The target is a bacterial GIY-YIG nuclease family protein, or possibly one domain of it.

Target sequence: MFYVYVIYSKKFDKIYIGQTMDLEIRLEEHNDGLSNYTKKFIPWELVYSEKADTRSDALRREKQLKSSRGRSFIWNDIIGKDKY

Starting antibody Fv, numbered sequentially along each chain: VH: QVQLKESGPGLVAPSQSLSITCTVSGFSLTSKSVNWIRQPPGKGLEWLGMIRYDGDTNYNSALKSRLSITKDNSKSQVFLKMNSLQTDDTARYYCARGLLIFRRPSPPGYWGQGTLVTVSA VL: DIQMTQTTSSLSASLGDRVTISCRASHDIRNYLNWYQQKPDGTLKLLIYYANIDRSGVPSRFSGSGSGTDYSLTISNLEQEDVATYFCQQARNYPPTFGGGTKLEIK

Predicted structure:
């Protein structure tokens, strides 16, 4: 089972979009500083997740969320107007 | 291993204050939220409030005037205080760690065993 | 506040059965819906979050579904250990309110 997820750093106003087979473990890794980009912006909050049946579906959804349209959805609908 | 344990007074007289301590281990209070939930005997669950990793609190509006949630990160303890107890505040009180850091209310992913508080003269 | 309704307060089924527990929200909760198991001794466990994401270590016979205001927990191949009360909870808005619970018994 695969999960496509979005994490948000409130302190630094940053997002990160990824996919994983174990959402709980992966989020702990980000907040433990085990990933080069995300360690710079700890702490991270989970703001969005969705289940995908196959790795191919998860990669497709991750790519869609990383697009201009996907990022707009994240910033406007998920994170909302409290962005600054 | 994540663990939470509630320690409370057992029996409290009406109009008095309740203080319950949640002692945690296996995680840092600077990395996760802790929720307080209660369950009156034979009834359902009621969310009381929470304290986030950064110290922000949210309270159930129905009880907000009587509730205070604080923590001591260095002692790994979270505190619930409730004033002006009445007999209908009799319940099992649980502390529970949020599963992950969520922007919205984090689901309680790890629960203590709960402690029974009886409010009786 | 968002009200959560579990219209079935108790349910009886046989070992090996498939059962479905329903939960309805007063407002669209956009899949911000959790399921909990409370064993007879009072022990609580998170099973499912965000409507259909399996909590790590939860048996695959538990699954969540639904959207909008209507959600379900399905338990397939019932085992004796599944005797419990099941609660839904919305997590869209503060306060994150619970449903009234559904007690599952094995015949």
């Amino acid at each position: 089972m695969f999960y496509v997820y979005v994490i948000y750093s409130k302190k630094f106003d940053k997002i990160y979009i990824g996919q994983t087979m174990d959402l709980e473990i992966r989020l702990e890794e980000h907040n433990d500083g085990l990933s080069n980009y995300t360690k710079k912006f700890i702490p991270w909050e989970l703001v969005y997740s969705e289940k995908a049946d196959t790795r191919s579906d998860a990669l497709r959804r991750e790519k869609q969320l990383k697009s201009s349209r996907g990022r707009s959805f994240i910033w406007n609908d998920i994170i909302g107007k409290d962005k600054y | 291993q994540v663990q939470l344990k509630e320690s409370g007074p057992g029996l409290v007289a009406p109009s008095q204050s309740l203080s319950i301590t949640c002692t945690v281990s296996g995680f840092s209070l600077t990395s996760k939220s802790v929720n307080w939930i209660r369950q009156p005997p034979g009834k359902g669950l009621e969310w009381l409030g929470m304290i986030r990793y950064d110290g922000d609190t949210n309270y159930n509006s129905a009880l907000k005037s009587r509730l205070s949630i604080t923590k001591d990160n260095s002692k790994s303890q979270v505190f619930l205080k409730m004033n002006s107890l009445q007999t209908d505040d009799t319940a099992r009180y649980y502390c529970a760690r949020g599963l992950l850091i969520f922007r919205r209310p984090s689901p309680p992913g790890y629960w203590g065993q709960g402690t029974l508080v009886t409010v009786s003269a | 506040d968002i009200q959560m309704t579990q219209t079935t307060s108790s349910l009886s089924a046989s070992l090996g059965d498939r059962v479905t527990i329903s939960c309805r929200a007063s407002h669209d909760i956009r899949n911000y819906l959790n399921w909990y198991q409370q064993k007879p001794d009072g022990t609580l466990k998170l099973l499912i979050y965000y409507a259909n994401i399996d909590r790590s270590g939860v048996p695959s016979r538990f699954s969540g579904s639904g959207s909008g205001t209507d959600y379900s927990l399905t338990i397939s191949n019932l085992e004796q250990e599944d005797v419990a009360t099941y609660f839904c909870q919305q997590a869209r808005n503060y306060p994150p309110t619970f449903g009234g619970g559904t007690k599952l018994e094995i015949k």

Every structure and effect described here comes from computer prediction, and none has been confirmed by experiment.

In round 1, heavy-chain Leu99, in CDR-H3, rests against Glu24 on a target helix. Does predicted binding survive L99D intact?

Prediction: No, it weakens, and the starting design remains the reference. The variant's placement is too uncertain to read contacts from, but a carboxylate beside Glu24 would plausibly be repelled.

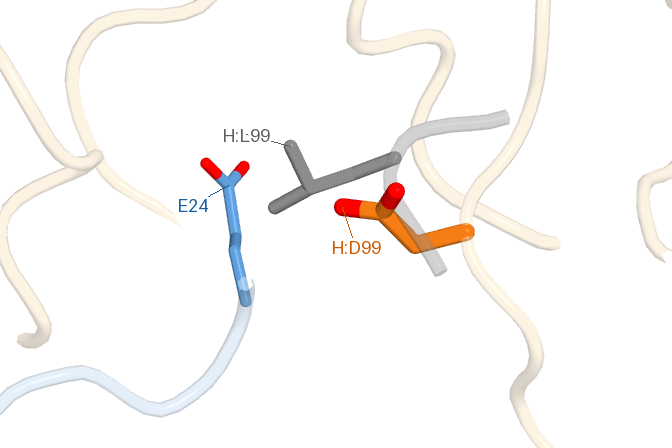
Heavy-chain L99D near target Glu24, with the old side chain gray, the new one orange and target residues blue. Here and below, any dashes link polar atoms that lie close in one sampled model; only those that persist from model to model count as bonds in the text.

In round 2, light-chain Tyr49, a framework residue, lies against target Leu23. Does Y49F do anything to modelled binding at all?

Prediction: Yes, it strengthens it greatly, and this becomes the reference. The antibody repositions, bringing Phe49 against target Glu24. Heavy-chain Arg97 takes over from Lys32 in pairing with target Glu28, and heavy-chain Leu100 gains a backbone hydrogen bond with target Leu46. Shedding the hydroxyl may allow a better overall fit.

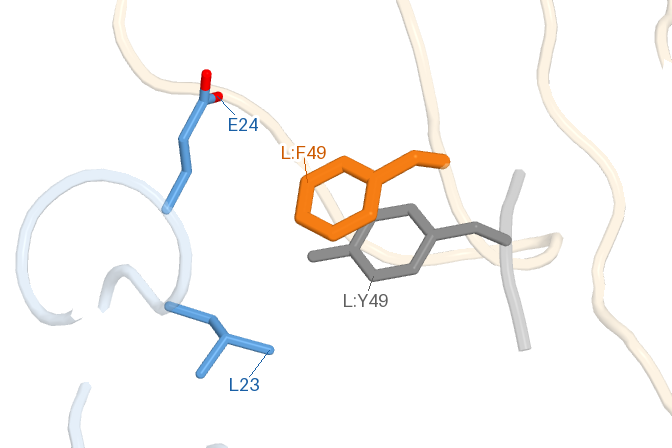
Light-chain Y49F with target Leu23 and Glu24.

In round 3, heavy-chain Tyr53, in CDR-H2, leans on target Pro43. Does Y53F weaken or strengthen predicted binding?

Prediction: It weakens it. Phe53 holds no lasting contact, the pose moves, and heavy-chain Arg52 loses its salt bridge to target Glu45. The hydroxyl, which bonds to Glu45 in the starting design, may help anchor this loop.

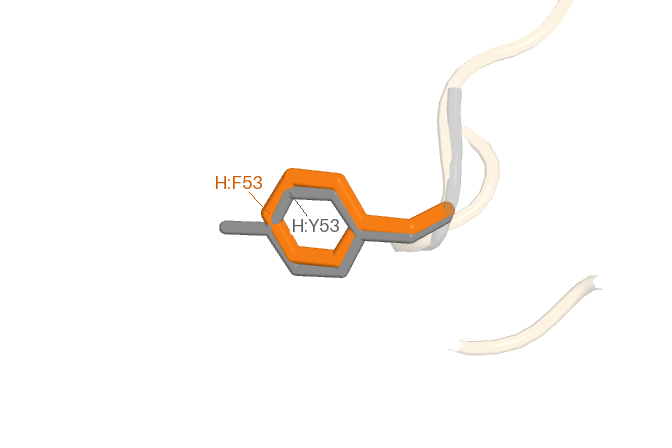
Heavy-chain Y53F, with no target residue near enough to draw.

In round 4, light-chain Asp54, in CDR-L2, hydrogen-bonds through its backbone to target Tyr3. Does modelled binding come through D54I intact?

Prediction: No, it weakens sharply. Ile54 loses that bond, and light-chain Asn52 loses its own to target Lys51. Since both involve the antibody's backbone, the branched, nonpolar isoleucine probably disturbs the loop's shape.

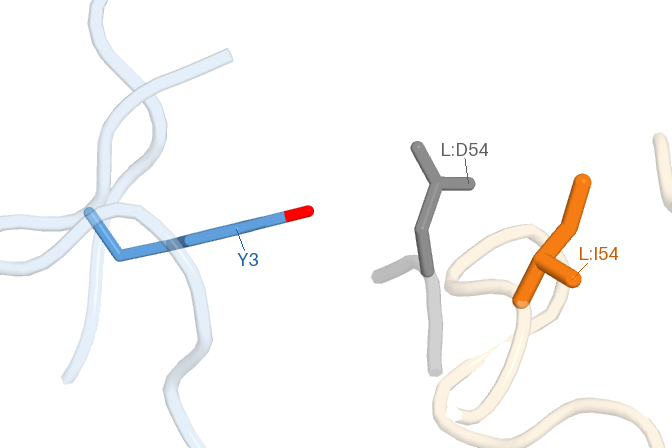
Light-chain D54I with target Tyr3.

In round 5, heavy-chain Phe102, in CDR-H3, nestles among target Tyr8, Glu45, Val47 and Ile79 and makes a backbone hydrogen bond with Leu46. Does F102V affect predicted binding at all?

Prediction: Yes, it weakens it greatly. Val102 reaches only Glu45, the pose shifts, and both heavy-chain 100 and 102 lose their bonds to target Leu46. Valine is hydrophobic but seems too short to span this patch.

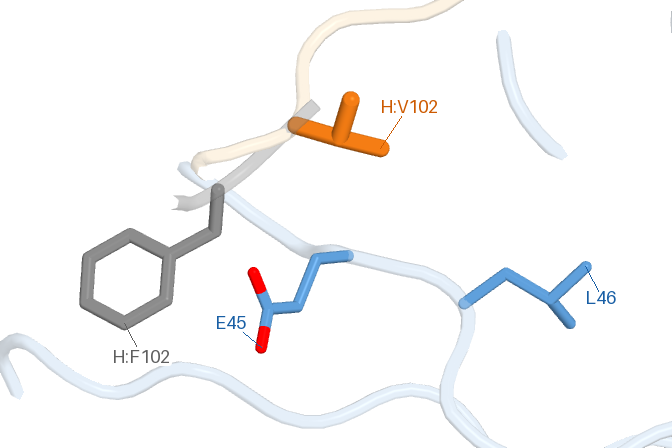
Heavy-chain F102V with target Glu45 and Leu46.

In round 6, light-chain Tyr50, in CDR-L2, only grazes target Leu46 and Ser49. Does Y50W weaken or strengthen modelled binding?

Prediction: It strengthens it, and the change joins the reference. Trp50 lies against Leu46, Tyr48 and Ser49. Its broader double ring probably covers a stretch of target strand that tyrosine could hardly reach.

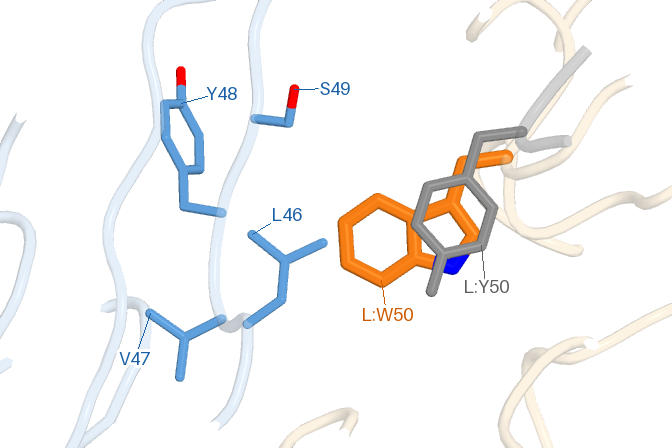
Light-chain Y50W with target Leu46, Val47, Tyr48 and Ser49.

In round 7, heavy-chain Leu100, in CDR-H3, sits against target Trp44 and Glu45, its backbone bonded to Leu46. Does predicted binding survive L100Y?

Prediction: No, it drops steeply. The backbone bond holds, but Tyr100 lies instead against Leu27, Glu28 and Asn31 on the target helix, and heavy-chain Phe102 loses target Ile79. The ring may be too bulky for leucine's place.

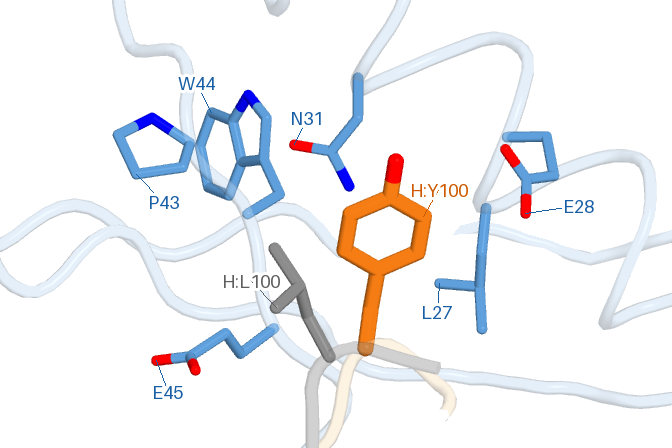
Heavy-chain L100Y with target Leu27, Glu28, Asn31, Trp44 and Glu45.

In round 8, heavy-chain Arg103, also in CDR-H3, rests on target Asp82. Does R103P do anything to modelled binding?

Prediction: Not really, it's neutral, and the reference keeps arginine. Pro103 just brushes target Ile78 and Ile79, while nearby contacts are both gained and lost. The positive charge appears dispensable here.

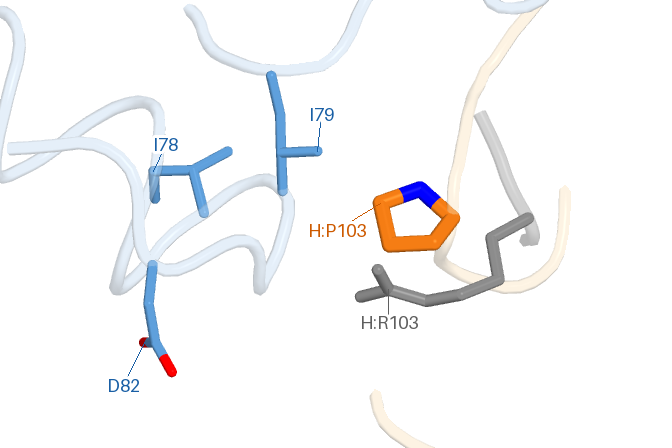
Heavy-chain R103P with target Ile78, Ile79 and Asp82.

Round 9 returns to heavy-chain Arg103 and its contact with target Asp82. Does R103W weaken or strengthen predicted binding?

Prediction: It weakens it greatly. Trp103 touches target Glu45, Val47, Ile78, Asp82 and Lys83 and bonds to the Leu46 backbone, but heavy-chain Leu100 loses Trp44 and Glu45, and heavy-chain Tyr53 loses a hydrogen bond to Glu45. Since proline is tolerated, bulk that displaces neighbors is a likelier cause than lost charge.

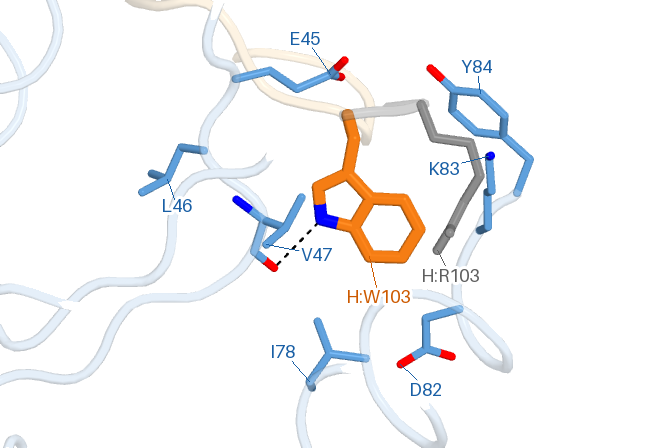
Heavy-chain R103W with target Glu45, Leu46, Val47, Ile78, Asp82 and Lys83.

Round 10 revisits heavy-chain Phe102, set among target Tyr8, Glu45, Val47 and Ile79. Does modelled binding survive F102Y intact?

Prediction: Yes, intact, though with no gain to carry forward. Tyr102 keeps the Leu46 backbone bond and most of the packing, trading Ile79 for Asp82. The ring seems to be what counts, with room for a hydroxyl.

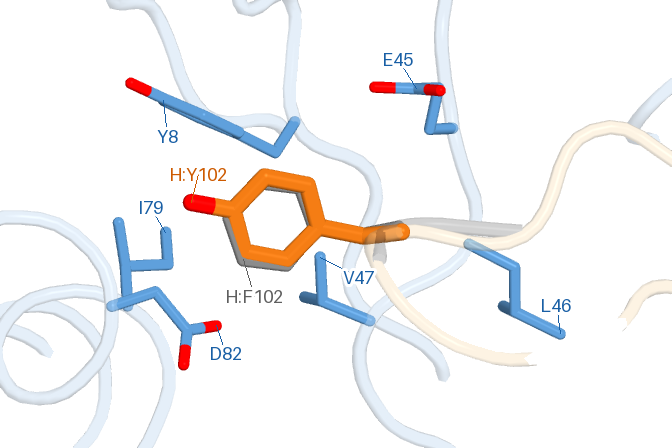
Heavy-chain F102Y with target Tyr8, Glu45, Leu46, Val47, Ile79 and Asp82.

In round 11, light-chain Arg30, in CDR-L1, has no consistent contact with the target. Does R30K alter predicted binding at all?

Prediction: Not really, and the reference stands. Lys30 is equally unengaged, so exchanging one positive side chain for another probably leaves the interface undisturbed.

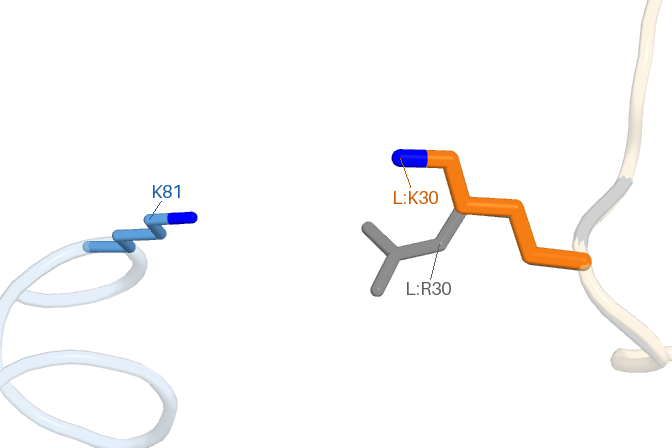
Light-chain R30K with target Lys81.

In round 12, heavy-chain Arg52, in CDR-H2, forms a salt bridge with target Glu45. Does R52H weaken or strengthen modelled binding?

Prediction: Neither; it's steady, and arginine stays. His52 hydrogen-bonds to Glu45, although heavy-chain Tyr53 loses its bond to that residue. A hydrogen-bond donor may be enough here, even without a full charge.

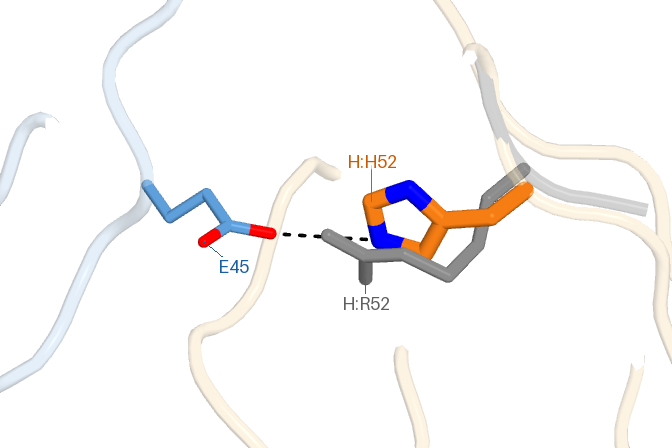
Heavy-chain R52H with target Glu45.

In round 13, light-chain Asn52, in CDR-L2, hydrogen-bonds through its backbone to target Lys51. Does predicted binding come through N52L intact?

Prediction: No, it weakens. Leu52 loses the bond and only skims target Tyr3 and Lys51. As at light-chain 54, a small polar side chain may help hold the backbone in position.

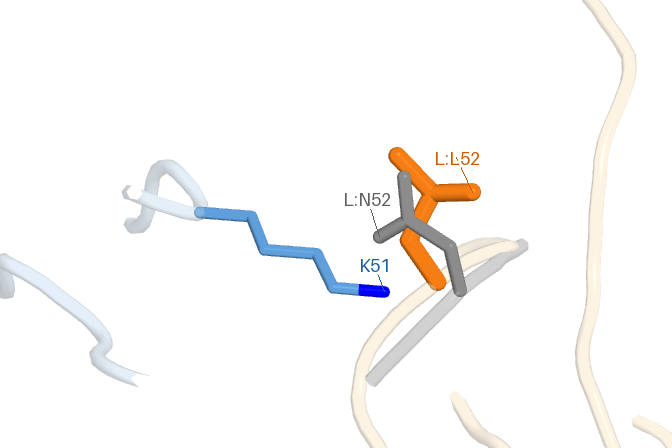
Light-chain N52L with target Lys51.

Round 14 takes up heavy-chain Phe102 again, on the patch formed by target Tyr8, Glu45, Val47 and Ile79. Does F102S do anything to modelled binding?

Prediction: Yes, it weakens it severely. Ser102 scarcely reaches Glu45, the Leu46 backbone bond goes, and as the antibody shifts, heavy-chain Arg52 and Tyr53 lose their hold. Together with valine and tyrosine, this suggests an aromatic ring anchors the pose.

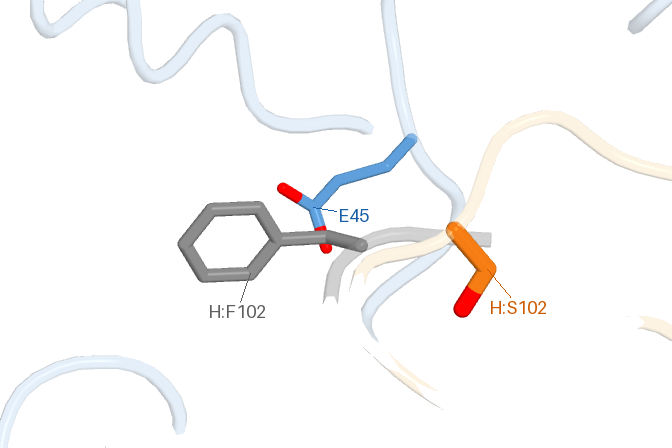
Heavy-chain F102S with target Glu45.

In round 15, light-chain Tyr32, in CDR-L1, makes no lasting contact with the target. Does Y32R weaken or strengthen predicted binding?

Prediction: It strengthens it, giving a new reference. Arg32 lies against the target's last residue, Tyr84, and hydrogen-bonds to its backbone. Heavy-chain Arg104 also gains bonds to the backbone of target Asp82 and Tyr84. Arginine's reach and charge likely suit this tail and its exposed oxygens.

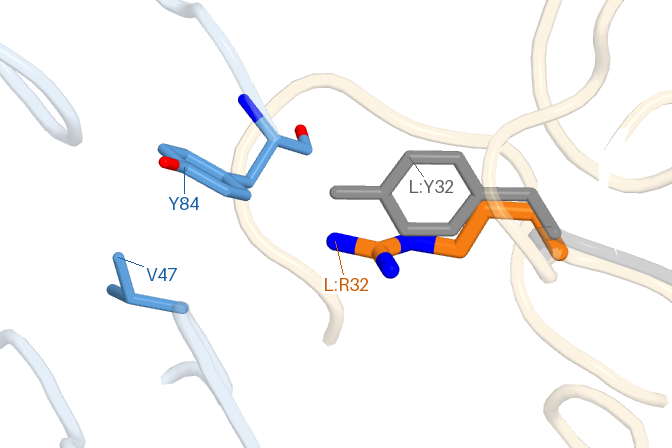
Light-chain Y32R with target Val47 and Tyr84.

In round 16, heavy-chain Leu100 of the updated reference touches target Glu45 and keeps its backbone bond with Leu46. Does modelled binding survive L100Y in this setting?

Prediction: No, it falls sharply again. Tyr100 turns to target Leu27 and this time loses the backbone bond, while heavy-chain Arg52 and Tyr53 part from target Glu45 and Pro43. The repeat supports a size limit at this position.

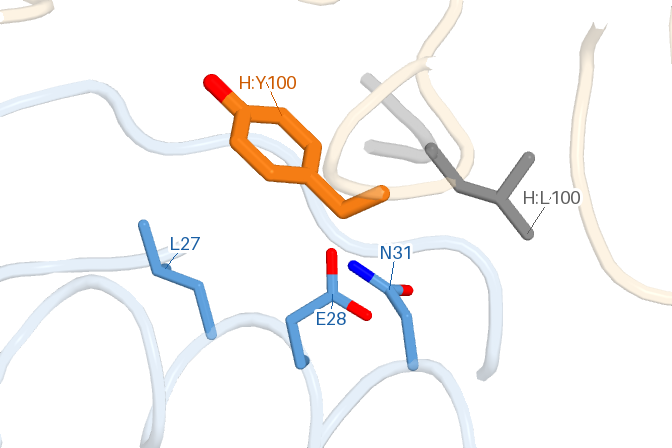
Heavy-chain L100Y with target Leu27, Glu28 and Asn31.

In round 17, heavy-chain Arg103 now hydrogen-bonds to the backbone of target Ile79. Does R103W affect predicted binding here?

Prediction: Yes, it weakens it greatly. The pose moves, Trp103 merely grazes target Glu45, and heavy-chain Arg52, Tyr53 and Leu100 all lose contacts. Once more, the large ring seems hard to accommodate without unseating the rest.

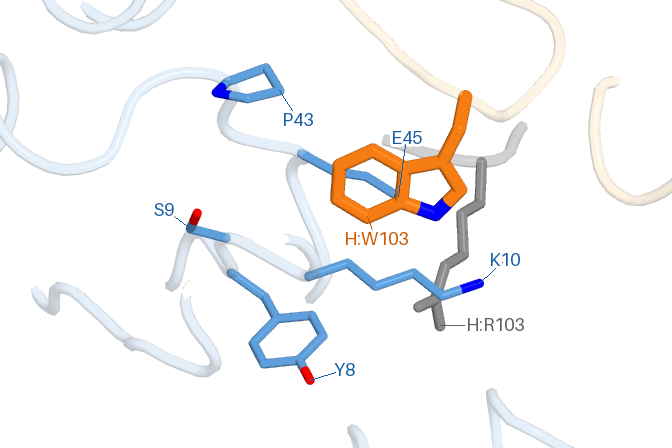
Heavy-chain R103W with target Tyr8, Ser9, Lys10, Pro43 and Glu45.

In round 18, heavy-chain Asn58, in CDR-H2, has no regular contact with the target. Does N58R weaken or strengthen modelled binding?

Prediction: Neither; it's steady, and the change is not kept. Arg58 finds no partner either, probably because it sits too far from the target.

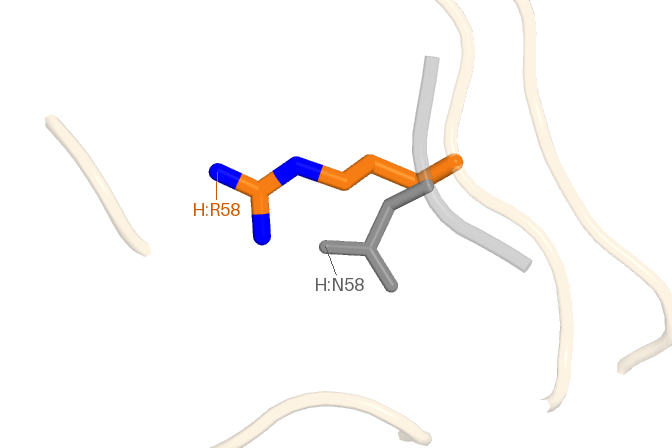
Heavy-chain N58R, with no target residue near enough to draw.

The best design overall carries light-chain Y32R/Y49F/Y50W and the original heavy chain. Its interface is modelled with confidence, and it is predicted to bind far better than the starting design.

Final sequence: VH: QVQLKESGPGLVAPSQSLSITCTVSGFSLTSKSVNWIRQPPGKGLEWLGMIRYDGDTNYNSALKSRLSITKDNSKSQVFLKMNSLQTDDTARYYCARGLLIFRRPSPPGYWGQGTLVTVSA VL: DIQMTQTTSSLSASLGDRVTISCRASHDIRNRLNWYQQKPDGTLKLLIFWANIDRSGVPSRFSGSGSGTDYSLTISNLEQEDVATYFCQQARNYPPTFGGGTKLEIK

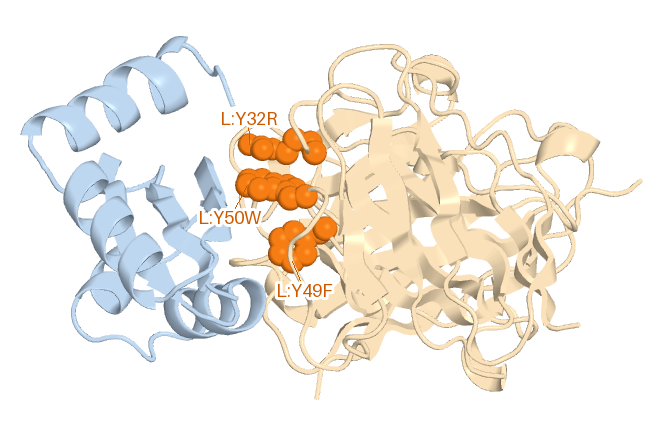
The final complex, target pale blue and antibody pale orange, with changed side chains as orange spheres.

The predictions favor a binder built around the target strand from Glu45 to Lys51. Heavy-chain 100 and 102 pair their backbones with target Leu46, with leucine preferred over tyrosine at 100 and an aromatic ring at 102 to cover target Tyr8 and Val47. Beside them, target Glu45 suits a hydrogen-bond donor at heavy-chain 52, and target Pro43 a tyrosine at heavy-chain 53.

On the light chain, the predictions favor phenylalanine at 49 against target Glu24, tryptophan at 50 along the strand, and the original asparagine and aspartate at 52 and 54, whose backbones meet target Lys51 and Tyr3. Arginines serve the acidic flanks: light-chain 55 and heavy-chain 97 pair with target Glu24 and Glu28, while light-chain 32 and heavy-chain 104 hold the tail at Asp82 and Tyr84.

They disfavor aspartate at heavy-chain 99, bulky rings at heavy-chain 100 and 103, small side chains at heavy-chain 102, and aliphatic replacements at light-chain 52 and 54. Added contacts appear to help only when the existing ones around target Glu45 and Leu46 stay largely in place.